The starting design is a nanobody (VHH) that sits against a mostly helical surface of an antibiotic biosynthesis monooxygenase from Spirochaetales.

Target: MIVRVIRVHVKPEYIEQFETATRANHEGSLSEEGVLRFDVLRNPEGRGEYLLYEVYANHAATETHKQTSHYAVWKETVAEMMARPRESESYEVVAPTGRAAWKVSEA

Starting nanobody: EVQLVESGGGLVQPGRSLTLSCAASGFSVSNAILGWYRQAPGKQRELVAAIVLGLIYYADSVKGRFTISRDNAKNSIYLQMNSLRPEDTALYYCAAYDFSARKDYWGQGTQVTVSS

Structure prediction before any mutation:
Amino acid sequence: MIVRVIRVHVKPEYIEQFETATRANHEGSLSEEGVLRFDVLRNPEGRGEYLLYEVYANHAATETHKQTSHYAVWKETVAEMMARPRESESYEVVAPTGRAAWKVSEA
Amino acid sequence: EVQLVESGGGLVQPGRSLTLSCAASGFSVSNAILGWYRQAPGKQRELVAAIVLGLIYYADSVKGRFTISRDNAKNSIYLQMNSLRPEDTALYYCAAYDFSARKDYWGQGTQVTVSS
Repeated sequence: MIVRVIRVHVKPEYIEQFETATRANHEGSLSEEGVLRFDVLRNPEGRGEYLLYEVYANHAATETHKQTSHYAVWKETVAEMMARPRESESYEVVAPTGRAAWKVSEA
Repeated sequence: EVQLVESGGGLVQPGRSLTLSCAASGFSVSNAILGWYRQAPGKQRELVAAIVLGLIYYADSVKGRFTISRDNAKNSIYLQMNSLRPEDTALYYCAAYDFSARKDYWGQGTQVTVSS
């Protein structure tokens, strides 16, 4: 499993549009077999500050994600909304180790 | 069975207009992320225009010349291409992410050639 943490910095005038586009990508990402979680988190203290918490089954799943139409639309749509470049870090899991503990169940 | 079928491509002179159509079956275009892409020989595929939950996107190279639209009654997506240039020559694809089926779908493409 690979965990990606992306810090996103959105121009104040684009906050509503960013959340709209990012909710759409969230839904598409959860439909991918290799995506276990795709959380979109807003900093309540910082206007336009977000964290994307992404959990992939493996490295190949991260590449498959980049080939989807929902990601392609998101990437291009939000590009002008960024106050500064996104910051991405990748992590390996220490705990929990079970794939089922990470996978989001759809209700 | 889901299908996306593009039409309306062809050979046109620079400065002319074309309308591309994408007929969707097996899902509703009203509940989808919709996009038009193009790929020229030897180049990477690029997103030209998109509709995502009421937001509309255009690539800088086509802003003011191209218009994406959706017709829910005909379950179709359109790309109106005005003031065509030789550099617009490409294979044009429509694509959709259907929220209900939670799947991405791609059309086979239609060729647009802009030449004197």

Numbering is sequential along each chain. Nanobody I33 (CDR1), L47 (framework), A50 and V52 (CDR2) gather around target V73. Also in CDR2, L53 and L55 cover target Q17, T20, A21 and A24, while Y57 rests on target E76 and T77. CDR3 reaches target E27, S31, S69 and H70.

All structures and binding changes here are computed predictions, not measurements. Each trial alters the parent, the best nanobody so far.

## Trial 1: positions 99 and 102

F to I at position 99 with R to Y at position 102 is predicted to destabilize the complex greatly. In the parent, F99 lies on target A24 and E27, and R102 hydrogen-bonds with target L30 and S31. The variant cannot be placed reliably, so its contacts are unknown.

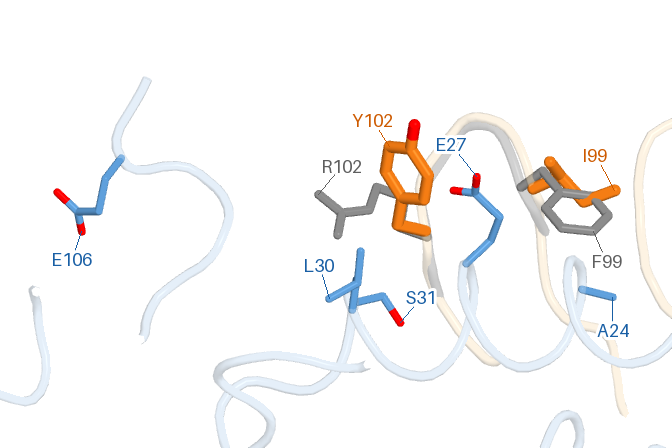
Substitutions F to I at 99 and R to Y at 102 (old side chains gray, new orange), with target A24, E27, L30 and S31 in blue. In every panel, a dashed line is a polar contact in that particular model; the text counts only contacts that most of the models share.

## Trial 2: positions 57 and 104

Predicted affinity is far lower with Y to H at position 57 and D to H at position 104. The parent's D104 hydrogen-bonds to target S69 and H70, backbone included, a role histidine may fill poorly. No dependable structure emerges to separate the two effects.

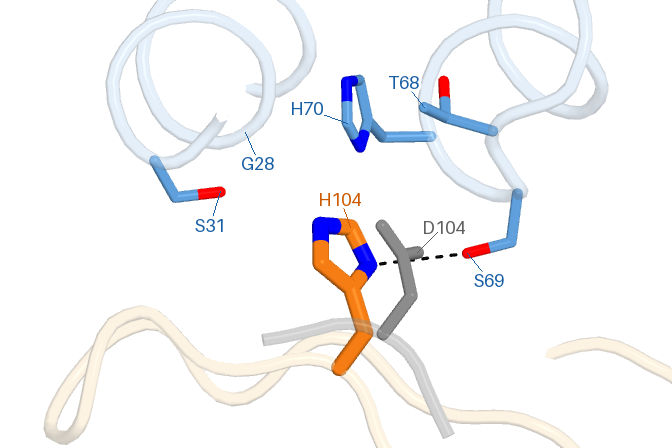
D to H at 104, beside target S69 and H70.

## Trial 3: positions 99 and 102

F to Y at position 99 plus R to K at position 102 comes out behind in the prediction. Y99 loses target A24, and K102 touches target S31 without arginine's hydrogen bonds. Nanobody Y97 and D104 also lose hydrogen bonds, suggesting that even conservative substitutions can unsettle CDR3.

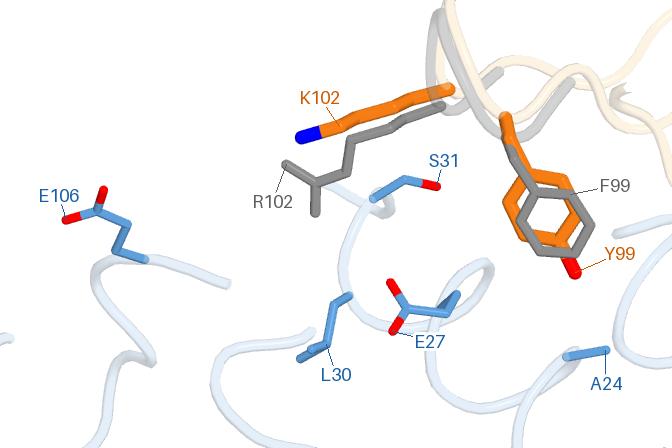
F to Y at 99 and R to K at 102, with target A24, E27 and S31.

## Trial 4: positions 52 and 53

V to I at position 52 and L to I at position 53 leave predicted affinity essentially unchanged. The larger I52 adds target T77, while I53 gives up target A24, so gain and loss may cancel. The parent stays.

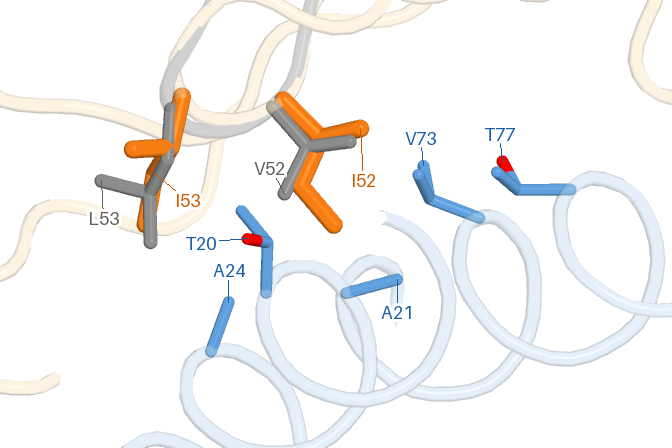
V to I at 52 and L to I at 53, near target T20, A24, V73 and T77.

## Trial 5: positions 52 and 55

V to T at position 52 with L to T at position 55 is predicted to diminish binding. T52 only grazes target V73, and T55 loses leucine's hold on target Q17, T20 and A21. Small, polar threonine probably covers these surfaces poorly.

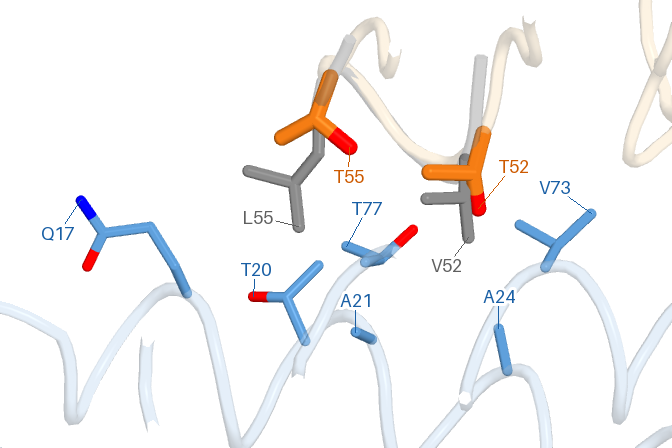
V to T at 52 and L to T at 55, facing target Q17, T20, A21 and V73.

## Trial 6: positions 53 and 55

With L to F at position 53 and L to I at position 55, predicted affinity increases, and the variant becomes the parent. Both residues keep their predecessors' target partners, and nanobody D104 loses a hydrogen bond to target H70, so the contacts do not explain the gain.

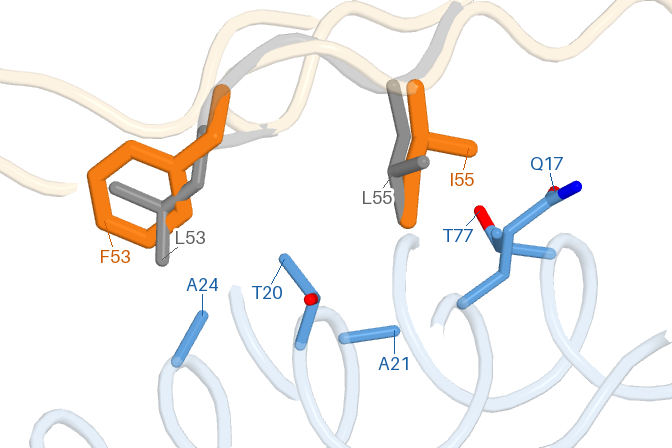
L to F at 53 and L to I at 55, with target Q17, T20, A21 and A24.

## Trial 7: positions 55 and 102

I to G at position 55 and R to A at position 102 come out far behind in the prediction, with no trustworthy placement. The pair removes a side chain covering target Q17, T20 and A21 and another that now forms a salt bridge with target E106. Either loss could matter.

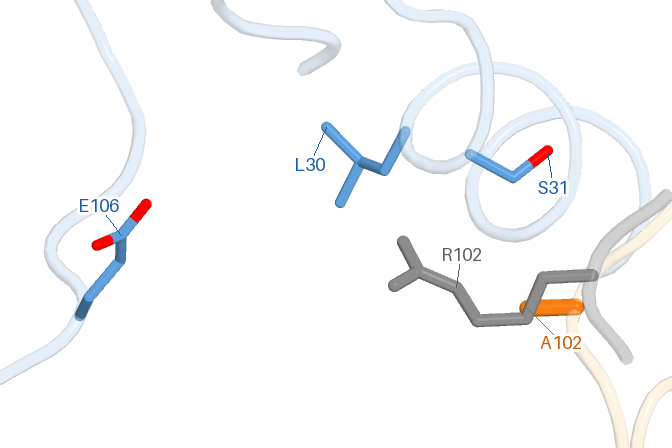
R to A at 102, near target L30, S31 and E106.

## Trial 8: position 104

D to N at position 104 is predicted to destabilize the complex. The neutral amide still hydrogen-bonds to target S69 but no longer nestles against it or target T68. Nanobody Y97, R102 and W106 also lose contacts, so the carboxylate may help seat the loop.

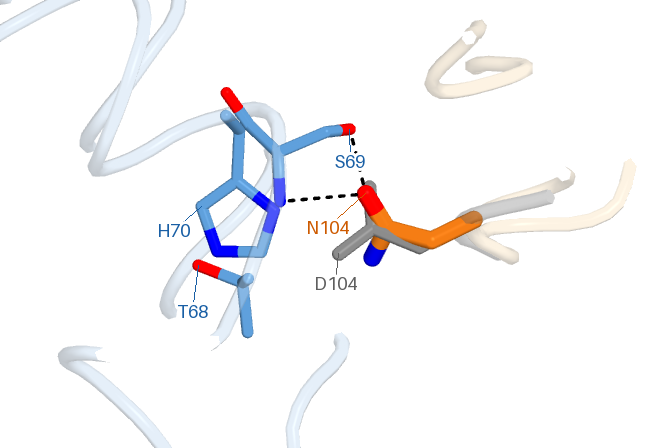
D to N at 104, beside target T68, S69 and H70.

## Trial 9: positions 33 and 55

After I to V at position 33 and I to L at position 55, predicted affinity decreases. L55 keeps the same partners, whereas the shorter V33 retains target V73 but loses target A24 and H70, making it the likelier cause. Elsewhere, nanobody Y37 and Y97 lose contacts, while K63 gains a salt bridge to target E80.

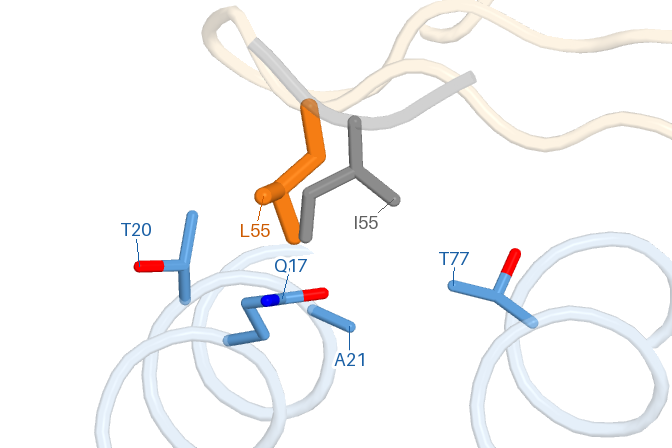
I to L at 55, facing target Q17, T20 and A21.

## Trial 10: position 55

I to M at position 55 is predicted to diminish binding sharply. Methionine still meets target Q17 and T20 but misses A21. Hydrophobicity alone seems insufficient: branched isoleucine or leucine may fit this helix better than a long, flexible chain.

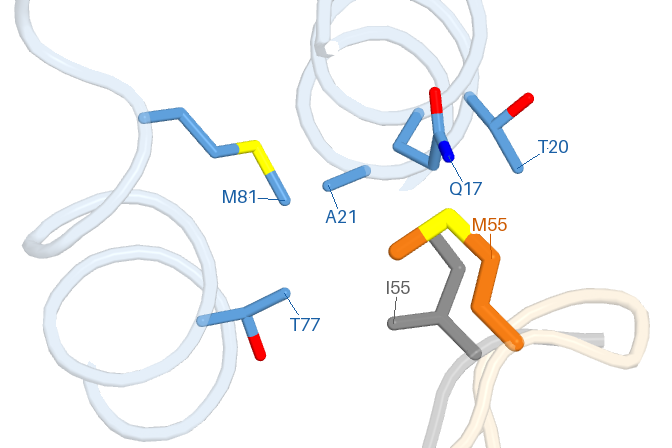
I to M at 55, with target Q17, T20 and A21.

## Trial 11: positions 33 and 53

For I to W at position 33 with F to L at position 53, predicted affinity is much lower and the binding mode uncertain. The starting design accommodated L53, so suspicion falls on tryptophan, probably too bulky for isoleucine's place among target A24, H70 and V73.

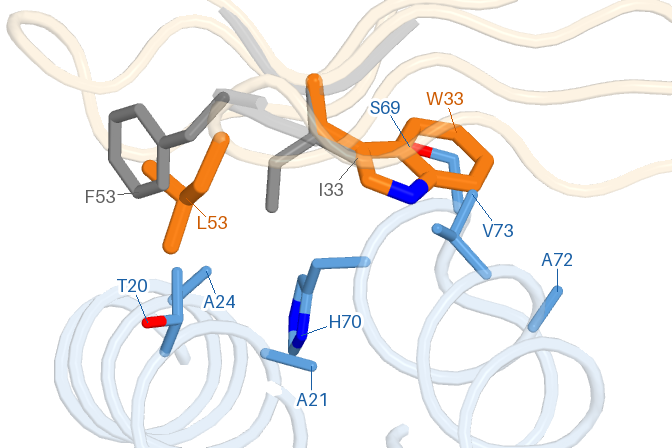
I to W at 33 and F to L at 53, overlaid on the parent's pose near target T20, A24, H70 and V73.

## Trial 12: positions 55 and 97

I to N at position 55 plus Y to L at position 97 is predicted to destabilize the complex severely, leaving no credible pose. Asparagine brings polarity to a packing site, and leucine lacks the ring that lay against target G28, S31 and H70. Both may contribute.

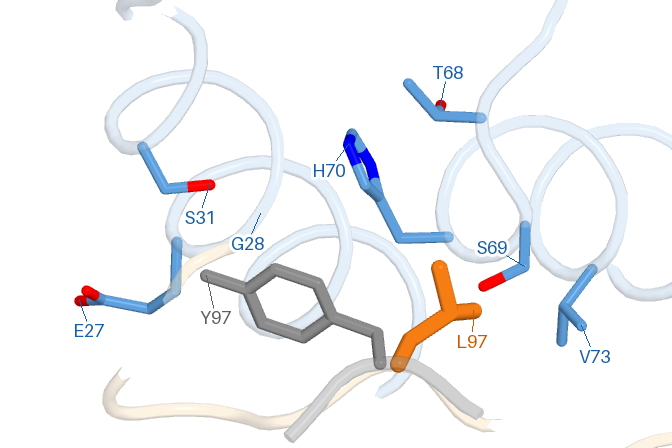
Y to L at 97, overlaid on the parent's pose near target E27, G28, S31 and H70.

## Trial 13: positions 97 and 104

Y to F at position 97 with D to E at position 104 is predicted to boost binding, and both carry forward. F97 lies against target E27, G28 and S31 without tyrosine's hydrogen bonds, while E104 preserves the charge and the contacts with target T68 and S69. Nanobody R102 trades target L30 and S31 for a salt bridge with target E27. Neither substitution can be credited alone.

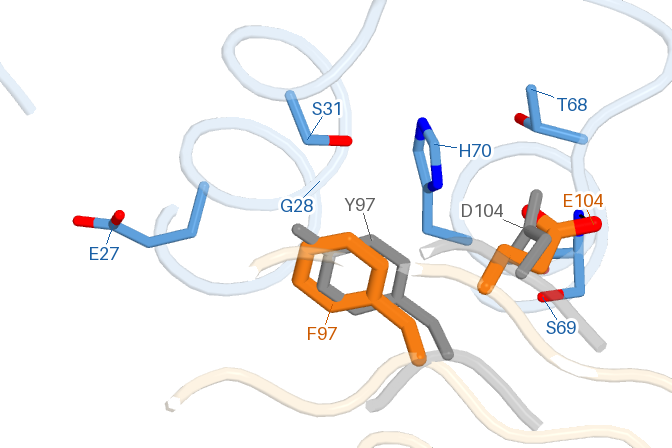
Y to F at 97 and D to E at 104, with target E27, G28, S31, T68 and S69.

## Trial 14: position 53

F to R at position 53 comes out ahead in the prediction and gives the new parent. Phenylalanine touched target T20; arginine instead forms a salt bridge with target E27, replacing nanobody R102 there. Its long, positive side chain plausibly gains more from that acid than the ring did from packing.

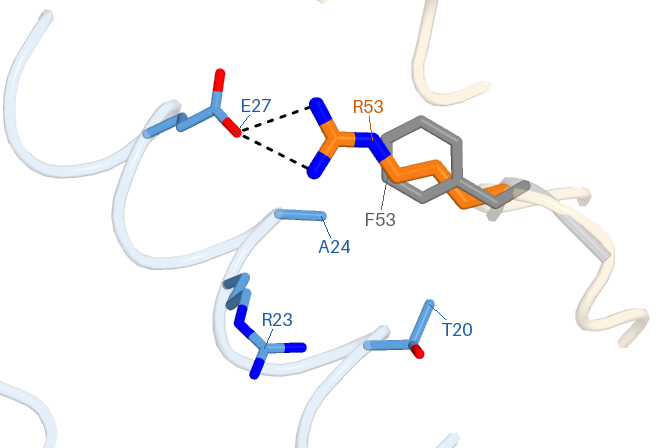
F to R at 53, near target T20, A24 and E27.

## Trial 15: positions 57 and 102

Y to P at position 57 and R to E at position 102 come out about level in the prediction and are not kept. P57 still touches target E76 and T77, without tyrosine's hydrogen bond. E102 loses the salt bridge to target E106, and nanobody D60 approaches the like-charged target E76. The contacts do not show why this is tolerated.

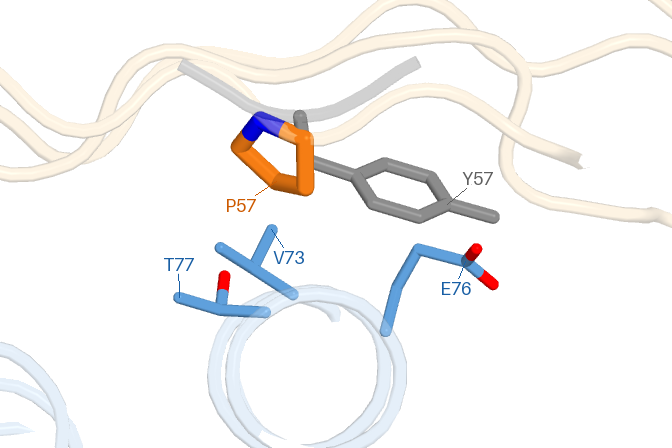
Y to P at 57, beside target V73, E76 and T77.

## Trial 16: positions 53 and 57

With R to N at position 53 and Y to H at position 57, predicted affinity is lower. H57 stays on target E76 and T77, its hydrogen bond moving to the E76 backbone. Neutral N53 touches target T20 but forfeits the salt bridge to target E27, probably the main cost. Nanobody Y37 also loses target A72.

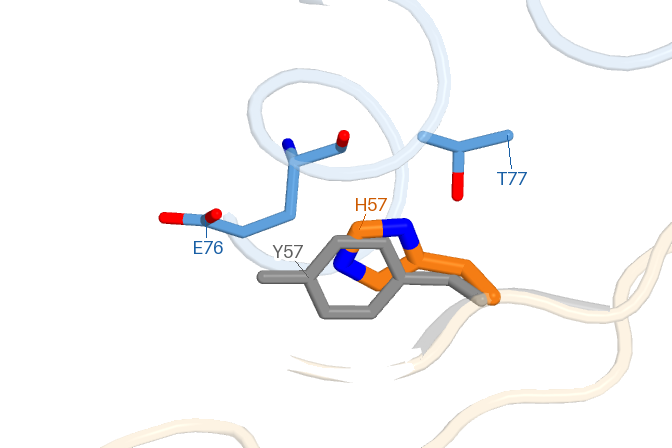
Y to H at 57, with target E76 and T77.

## What the target wants

The best design comes from trial 14. It carries R53, I55, F97 and E104, and its predicted affinity is far higher than the starting design's.

Final nanobody: EVQLVESGGGLVQPGRSLTLSCAASGFSVSNAILGWYRQAPGKQRELVAAIVRGIIYYADSVKGRFTISRDNAKNSIYLQMNSLRPEDTALYYCAAFDFSARKEYWGQGTQVTVSS

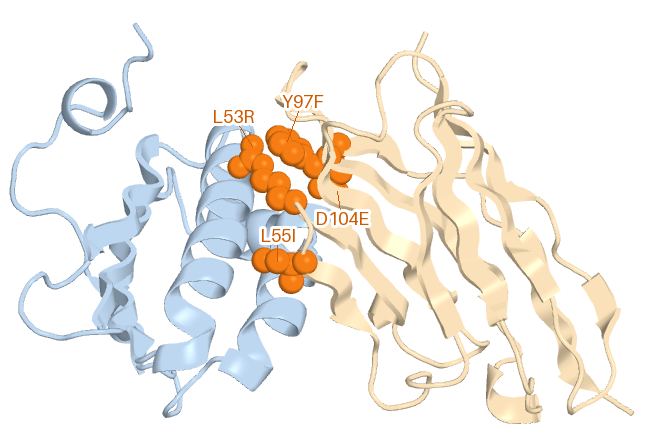
The final complex, with the target pale blue, the nanobody pale orange and side chains that differ from the start as orange spheres.

The predictions favor a snug aliphatic center: isoleucine at nanobody position 33 and valine or isoleucine at 52 against target V73, and isoleucine or leucine at 55 against target Q17, T20 and A21. Around it, they favor arginine at 53 for target E27, phenylalanine at 97 and 99 along the target helix from A24 to S31, and an acid at 104 for target S69. Positions 57 and 102 appear more permissive, at least in the final design.

The changes to avoid are methionine at 55, a neutral amide at 104 and, judging only from paired substitutions, smaller or much bulkier residues at 33, small or polar ones at 52 and 55, and loss of the rings at 97 and 99.